# Fitting an antibody to the helical face of a nitrogen regulatory protein

How does a binder grip a surface made mostly of charged and small polar side chains? Water already solvates such groups well, so each contact must repay the cost of displacing it. This site on a nitrogen regulatory protein poses that problem across neighbouring helices and nearby loops.

Target sequence: MKRVIAIIRQEKLEDVKSALVSAGCEGMTVNEVKGRGKQLGIKESYRGSNYCIDLIPKTRIELVIKKEDLEEVLKTIQESARTGEIGDGKIFVSPVEEVVRIRTGENGREAV

The binder is an antibody Fv, with heavy (HC) and light (LC) chains each numbered sequentially.

Starting design: VH: EVTLKESGPALVKPTQTLTLTCTFSGFGGNIGTLNFGWIRQPPGKALEWLANINATDYVHYNPSLKNRLTISKDTSKNQVVLTMTNMDPVDTATYYCARDEQRRYDVWGQGTMVTVSS VL: DIQMTQSPSSLSASVGDRVTITCLASEDVDGRLAWYQQKPGKAPKLLIYAADNLESGVPSRFSGSGSGTDYTLTISSLQPEDFATYYCQQSFSYPWTFGGGTKVEIK

In silico complex, binder last:
Amino acid sequence: MKRVIAIIRQEKLEDVKSALVSAGCEGMTVNEVKGRGKQLGIKESYRGSNYCIDLIPKTRIELVIKKEDLEEVLKTIQESARTGEIGDGKIFVSPVEEVVRIRTGENGREAV
Amino acid sequence: EVTLKESGPALVKPTQTLTLTCTFSGFGGNIGTLNFGWIRQPPGKALEWLANINATDYVHYNPSLKNRLTISKDTSKNQVVLTMTNMDPVDTATYYCARDEQRRYDVWGQGTMVTVSS
Amino acid sequence: DIQMTQSPSSLSASVGDRVTITCLASEDVDGRLAWYQQKPGKAPKLLIYAADNLESGVPSRFSGSGSGTDYTLTISSLQPEDFATYYCQQSFSYPWTFGGGTKVEIK
């Protein structure tokens, strides 16, 4: 099992969600986050001090999938989220040792 | 309302390459965002899954067909194309294309019968 | 590869009978199972998806159930137009696989 976390532009959520649902990936968790990009900082002055306002709203999508689906899922997210501009986001993949469905106690592939 | 229609030769000789085309019609959009599959059925026998192509052109093939299959989209013509090499009489079947909606085939073509004989 | 075993391979029943068809997967398919109806000379038609969801336009006498490896299609009151062959199909893991089919004949 693999956990996939995608940090994408907020305006791309519906495109990515639609593409994943069409690919049969209905189980996902979505939340709002703020991220700092390497290239942006807006400096503000307040009481003679400079501040960097560089946290930009992003959407975080989390999936747990079978290893055999990983390449297809990564391509799906990348193509549906991509604008070609700086700030398109990142996808993180990590192994998952165990998944347990709370309602039934099922584990492994059955719980996903 | 959407429809699928298979087209291709009704008769193929052994060792030849089969090319089948599935034409998707009845919607105003680009088929590049859709998923499709090919399924075959020998006369009087069960359905056999052949291949799928997804919205990103990622492909899956039935491994029992020993890399004989190629599936692609021609979005300019709203077509999905299946190529199957080295045809044999055991490949005689009706060939269906279908739309894959969330891992189920909700729209099927009418099928095209392909006979492989000398 | 996940093998799908349907039973029975054929059955005869009267109009109005309750008909049950079973599909056994060789490994857990997590409810990623569809049922299709095929009449002679016609393409398959989707009846049930995700084990128990009725496809739009399908009569309510059709229902699906099951989980894990064991799945069932039920026709609550068989009608003359239900004379067909029925197939299950798993879409959990590639290659996707169909059951061998169940031919339903009306007495």
């Amino acid at each position: 099992m693999k956990r996939v976390i995608a940090i994408i532009r907020q305006e791309k959520l519906e495109d990515v969600k639609s593409a994943l649902v069409s690919a049969g990936c209905e189980g996902m968790t979505v939340n709002e986050v703020k991220g700092r990009g390497k290239q942006l900082g807006i400096k503000e002055s307040y009481r003679g001090s400079n501040y960097c306002i560089d946290l930009i709203p992003k959407t975080r999508i989390e999936l747990v999938i079978k290893k055999e689906d990983l390449e297809e899922v990564l391509k799906t997210i990348q193509e549906s989220a991509r604008t070609g501009e700086i700030g398109d986001g990142k996808i993180f993949v990590s192994p998952v040792e165990e998944v347990v469905r709370i309602r039934t106690g099922e584990n492994g592939r059955e719980a996903v | 309302e959407v429809t699928l229609k298979e087209s291709g030769p009704a008769l193929v000789k052994p060792t030849q390459t089969l090319t089948l085309t599935c034409t998707f019609s009845g919607f105003g959009g680009n088929i590049g965002t859709l998923n499709f599959g090919w399924i075959r059925q020998p006369p009087g026998k069960a359905l056999e899954w052949l291949a799928n192509i997804n919205a990103t052109d990622y492909v899956h093939y039935n491994p029992s067909l020993k890399n004989r299959l190629t599936i692609s989209k021609d979005t300019s013509k709203n077509q999905v194309v299946l190529t199957m090499t080295n045809m044999d009489p055991v490949d005689t079947a009706t060939y269906y294309c279908a739309r894959d909606e969330q891992r189920r085939y909700d729209v099927w073509g009418q099928g095209t019968m392909v006979t492989v004989s000398s | 590869d996940i093998q799908m075993t349907q039973s029975p391979s054929s059955l005869s029943a009267s109009v109005g009978d309750r008909v049950t068809i079973t599909c056994l997967a060789s490994e857990d398919v997590d409810g990623r199972l569809a049922w299709y109806q095929q009449k002679p000379g016609k393409a398959p038609k989707l009846l049930i998806y995700a084990a128990d969801n009725l496809e739009s336009g399908v009569p309510s006498r059709f229902s699906g159930s099951g989980s894990g490896t064991d799945y069932t299609l039920t026709i609550s009151s068989l009608q003359p137009e239900d004379f067909a062959t029925y197939y299950c199909q798993q879409s959990f893991s590639y290659p996707w696989t169909f059951g061998g089919g169940t031919k339903v004949e009306i007495k």

All structures and outcomes here come from comparing computer-predicted interfaces, not from measurement. Each design is built on and judged against the best so far, called the template.

## The light-chain edge and the acidic patch

LC Phe92 rests against target Lys66 and Arg109, its backbone hydrogen bonding to Lys66. Does the LC F92D design bind more tightly than the template?

Result: No, predicted binding is essentially unchanged. Aspartate keeps the backbone bond and forms salt bridges with both residues, while LC Arg32 loses a hydrogen bond to target Gly24. Charge pairing probably just offsets the lost packing. Phenylalanine stays.

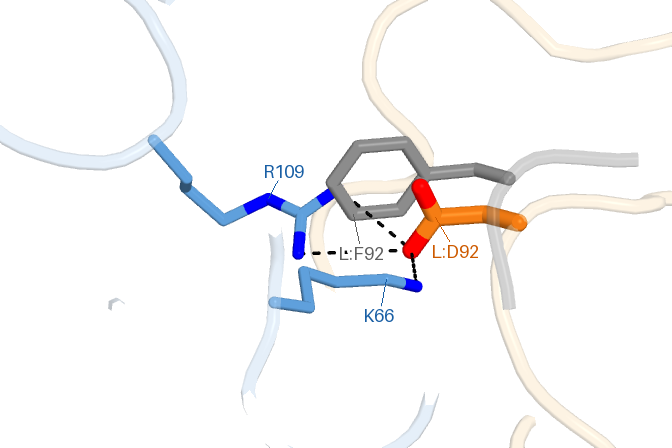
LC F92D beside target Lys66 and Arg109, with the old side chain gray, the new one orange and target residues blue. Only one of the repeated predictions is pictured each time, with dashes for its possible hydrogen bonds; the discussion ignores those that don't recur across predictions.

HC His60 touches and hydrogen bonds to target Glu72, while HC Glu101 has no steady partner. Would making HC H60R and HC E101Y together improve the binder?

Result: Yes, a predicted improvement, and this becomes the template. Arg60 forms salt bridges with target Asp69 and Glu72 and bonds to the backbone of Glu68. Tyr101 only grazes target Ser22, though HC Gln102 gains a backbone hydrogen bond there. A long, positive side chain plausibly suits the acidic patch, but either replacement could be responsible.

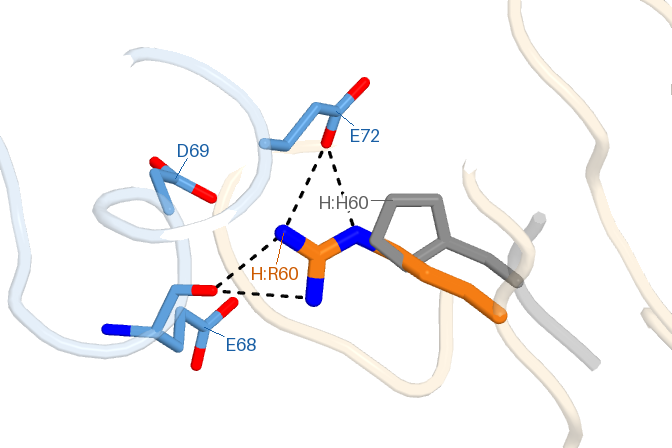
HC H60R with target Glu68, Asp69 and Glu72.

With HC Arg60 in that patch and HC Tyr101 near target Ser22, does combining HC R60N and HC Y101Q strengthen, weaken or preserve binding?

Result: It weakens binding greatly, by this prediction, and the template stands. No reliable bound arrangement emerges. Short, neutral asparagine cannot form arginine's salt bridges, a possible cause, although losing the tyrosine may also matter.

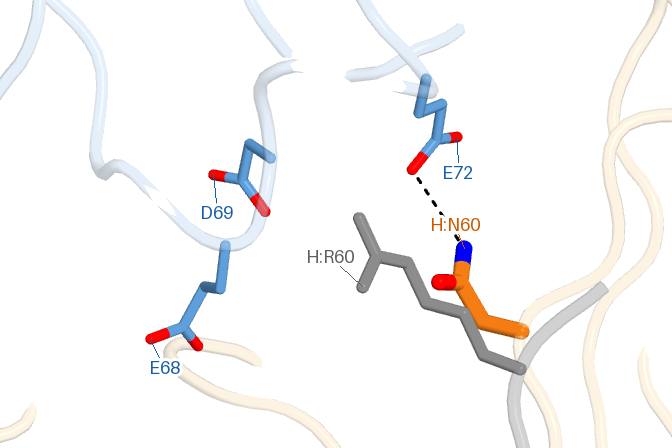
HC R60N with target Glu68, Asp69 and Glu72.

HC Gln102 lies against target Val21 and Ser22, bonding to their backbones, and LC Asp30 forms a salt bridge with target Arg101. Does a design with HC Q102M and LC D30W bind more tightly?

Result: No, predicted binding is far weaker, so neither is kept. The binder cannot be placed with confidence. Methionine gives up a hydrogen-bonding amide and tryptophan trades charge for bulk; either might do the damage.

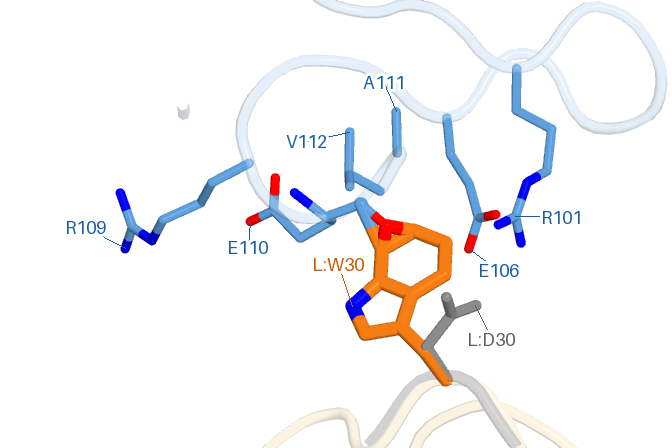
LC D30W with target Arg101, Glu106, Arg109 and Glu110 among the residues drawn.

## The helical face

HC Gly32, in the first heavy-chain loop, makes no steady contact with the target. Would HC G32Y improve on the template?

Result: Yes, a computed improvement, and it is carried forward. Tyrosine lies across target Asp15, Ser18, Ala19 and Ser80, and its backbone bonds to Ser22. Nearby contacts shift, with HC Asn54 and Thr56 now engaging target Thr76. The ring likely helps by covering surface on both helices that glycine leaves open.

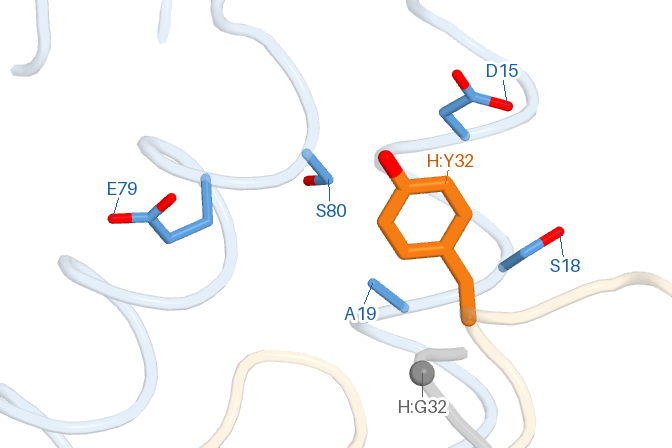
HC G32Y among target Asp15, Ser18, Ala19, Glu79 and Ser80, with the old binder laid onto the new pose.

HC Thr56, in the second loop, sits against target Thr76 and Glu79. What is your estimate for HC T56F: stronger, weaker or preserved binding?

Result: Preserved, by this prediction, so threonine stays. Phenylalanine additionally reaches target Ala19, Lys75 and Ser80, and its backbone bonds to Lys75. The cost of fitting a large ring among polar groups may cancel the wider contact.

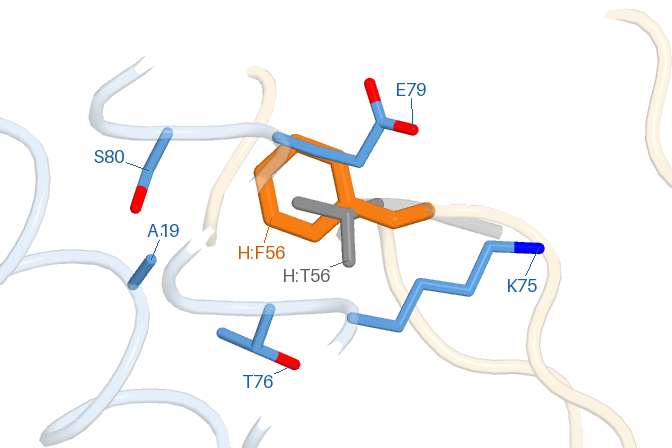
HC T56F with target Ala19, Lys75, Thr76, Glu79 and Ser80.

HC Tyr58 lies along target Glu71, Glu72 and Lys75 and hydrogen bonds to Glu71. Does the HC Y58N design bind more tightly?

Result: No, modelled binding is far weaker, and the template is unchanged. The predicted complex is too uncertain to show contacts. Asparagine can hydrogen bond, but is probably too small to cover the carbon stems of these charged side chains.

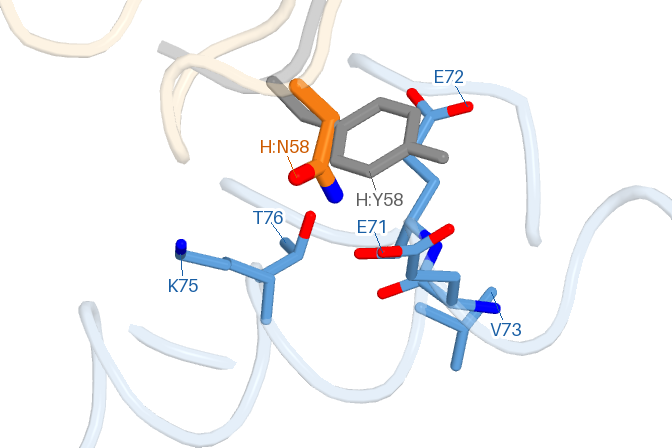
HC Y58N laid onto the earlier design's pose, near target Glu71, Glu72 and Lys75.

HC Y58F keeps that ring and removes only the hydroxyl that can bond to target Glu71. Would this swap be an improvement?

Result: No, it is predicted to be a lateral change, and tyrosine stays. Phenylalanine loses the hydrogen bond but covers the same residues, and HC Asn30 gains a bond to target Ser18. Read alongside asparagine, this suggests that the ring matters more than the hydroxyl.

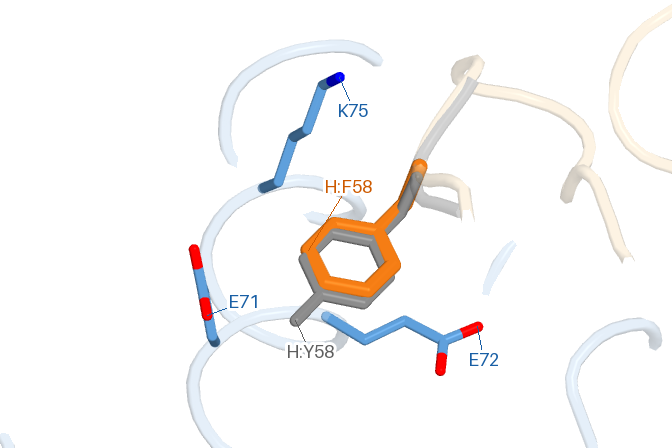
HC Y58F with target Glu71, Glu72 and Lys75.

HC Thr56 still touches target Thr76 and Glu79. Does HC T56V, which exchanges its hydroxyl for a methyl group, strengthen, weaken or preserve binding?

Result: It strengthens binding, by this computed estimate, and valine enters the template. It keeps those contacts and adds target Lys75, while HC Asn35 gains a bond to the backbone of target Ser22. The spot seems to suit a nonpolar group more compact than phenylalanine.

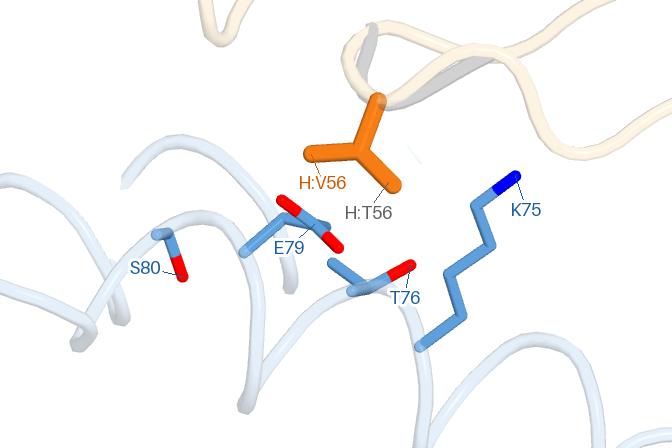
HC T56V with target Lys75, Thr76, Glu79 and Ser80.

## The helices and their rim

LC Phe92 still leans on target Lys66 and Arg109. On the present template, does LC F92D give tighter binding?

Result: No, computed binding is again essentially unchanged, and phenylalanine remains. Aspartate forms the same salt bridges as before, and LC Ser93 bonds to target Lys66. Packing and charge pairing appear interchangeable here.

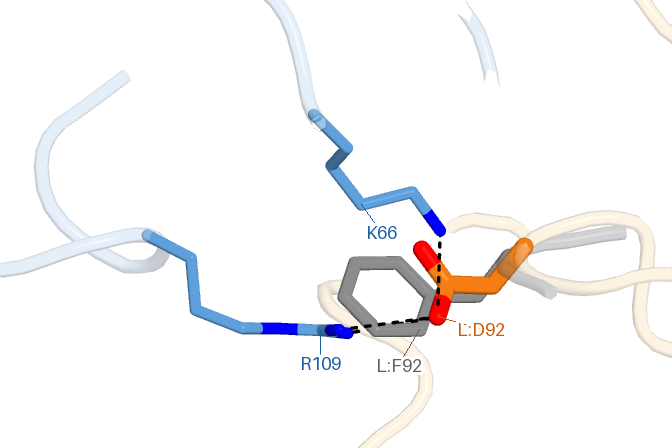
LC F92D with target Lys66 and Arg109.

HC Thr33 rests against target Ser22. Would HC T33L make a better binder?

Result: No, the prediction is a sideways move, and it is not adopted. Leucine only brushes Ser22, and HC Asn35 loses its bond to that residue's backbone. These particular contacts may contribute little.

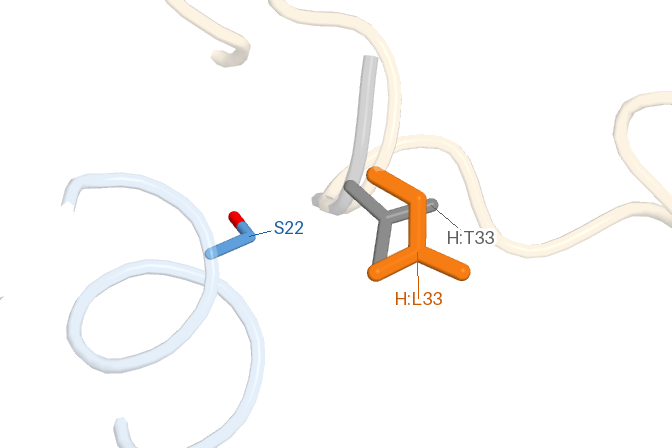
HC T33L beside target Ser22.

HC Tyr32 covers target Asp15, Ser18, Ala19 and Ser80, while LC Asp28 sits near the likewise negative target Glu110. Do HC Y32W and LC D28S together strengthen, weaken or preserve binding?

Result: They preserve it, by this prediction, and the template holds. Tryptophan keeps tyrosine's contacts, hydrogen bonds to target Asp15 and reaches Glu79. Serine removes the like-charge pairing and scarcely meets Glu110. Either large ring seems acceptable, though opposing effects of the replacements could be cancelling.

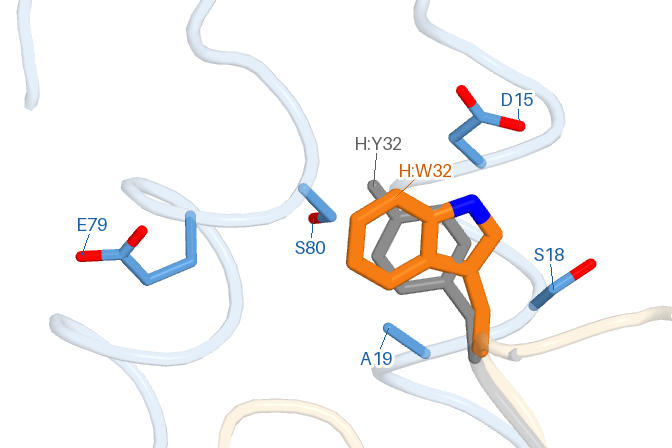
HC Y32W with target Asp15, Ser18, Ala19, Glu79 and Ser80.

HC Asp100, in the third loop, makes only glancing contact with target Ser22. Does the HC D100N design bind more tightly?

Result: No, expected binding is about the same, so aspartate stays. Asparagine's contact is equally faint, suggesting that this charge matters little to the target.

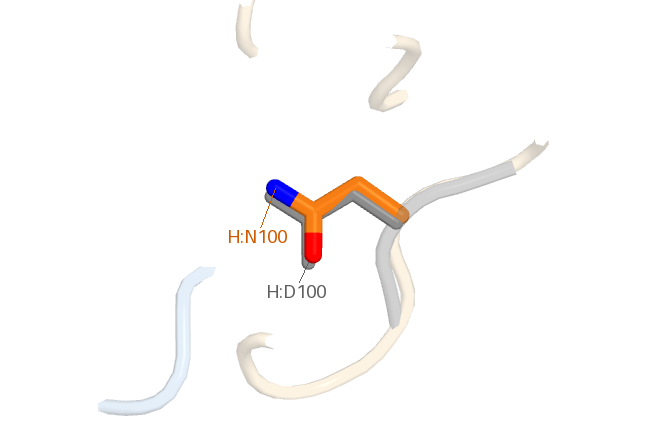
HC D100N, with no target residue close enough to be drawn.

HC Val56 nestles against target Lys75, Thr76 and Glu79. Would HC V56H improve the template?

Result: No, it is a large predicted setback, and valine is retained. Histidine still touches Thr76 and Glu79, but trades packing against Lys75 for a backbone hydrogen bond. Since phenylalanine is tolerated, size alone is an unlikely cause; a ring that is also polar may fit poorly. The contacts do not explain so large a loss.

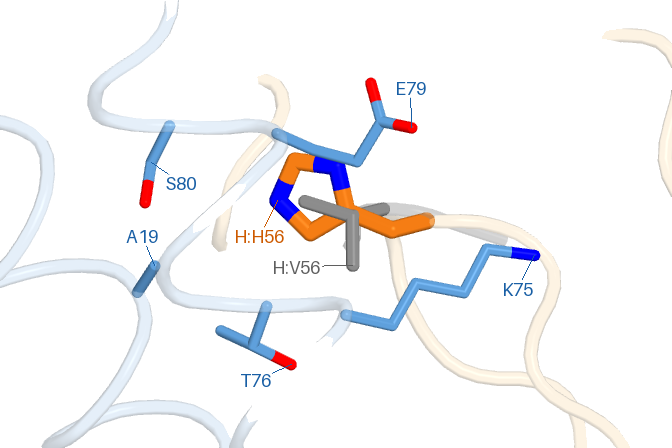
HC V56H with target Ala19, Lys75, Thr76, Glu79 and Ser80.

LC Asp28 remains close to the negative charge of target Glu110. Would you expect LC D28H to strengthen, weaken or preserve binding?

Result: It preserves binding, as modelled, and is not carried forward. Histidine hardly reaches Glu110, and LC Arg32 gains a bond to the backbone of target Gly24. Any repulsion from aspartate is probably weak, perhaps screened by water.

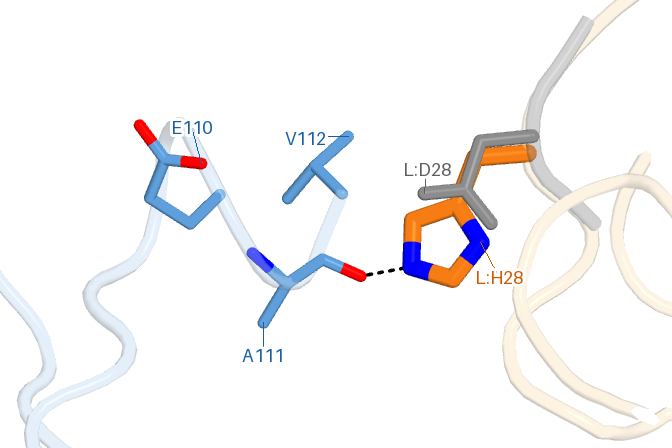
LC D28H with target Glu110, Ala111 and Val112.

## The whole interface

The best design overall carries HC G32Y, T56V, H60R and E101Y, with the light chain unchanged. Its interface is confidently modelled, and its predicted binding is far better than the starting design's.

Final design: VH: EVTLKESGPALVKPTQTLTLTCTFSGFGGNIYTLNFGWIRQPPGKALEWLANINAVDYVRYNPSLKNRLTISKDTSKNQVVLTMTNMDPVDTATYYCARDYQRRYDVWGQGTMVTVSS VL: DIQMTQSPSSLSASVGDRVTITCLASEDVDGRLAWYQQKPGKAPKLLIYAADNLESGVPSRFSGSGSGTDYTLTISSLQPEDFATYYCQQSFSYPWTFGGGTKVEIK

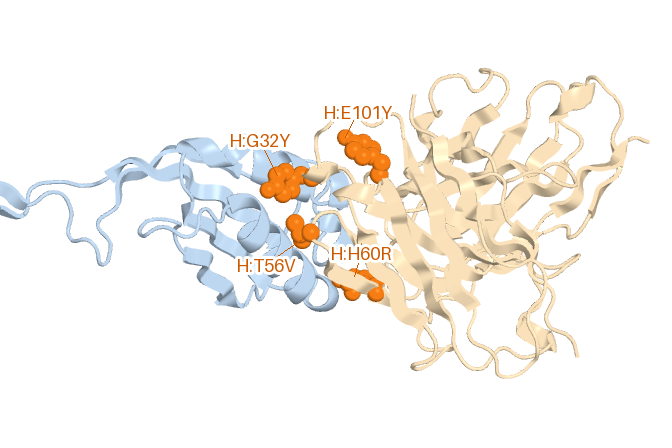
The final complex, with the target pale blue, the binder pale orange and side chains that differ from the start as orange spheres.

The predictions favor an interface carried by the heavy chain: a large aromatic ring at HC 32 spanning the helices, compact nonpolar valine at HC 56, and a ring at HC 58 over target Glu71, Glu72 and Lys75. They also favor arginine at HC 60, facing target Asp69 and Glu72, together with tyrosine at HC 101, although these are tested only as a pair.

They argue against histidine at HC 56, asparagine at HC 58, neutral amides at both HC 60 and 101, and combining HC Q102M with LC D30W. Adjusting charge at LC 28, LC 92 or HC 100 brings no predicted gain, so an added salt bridge or a removed repulsion is not enough by itself to justify a replacement.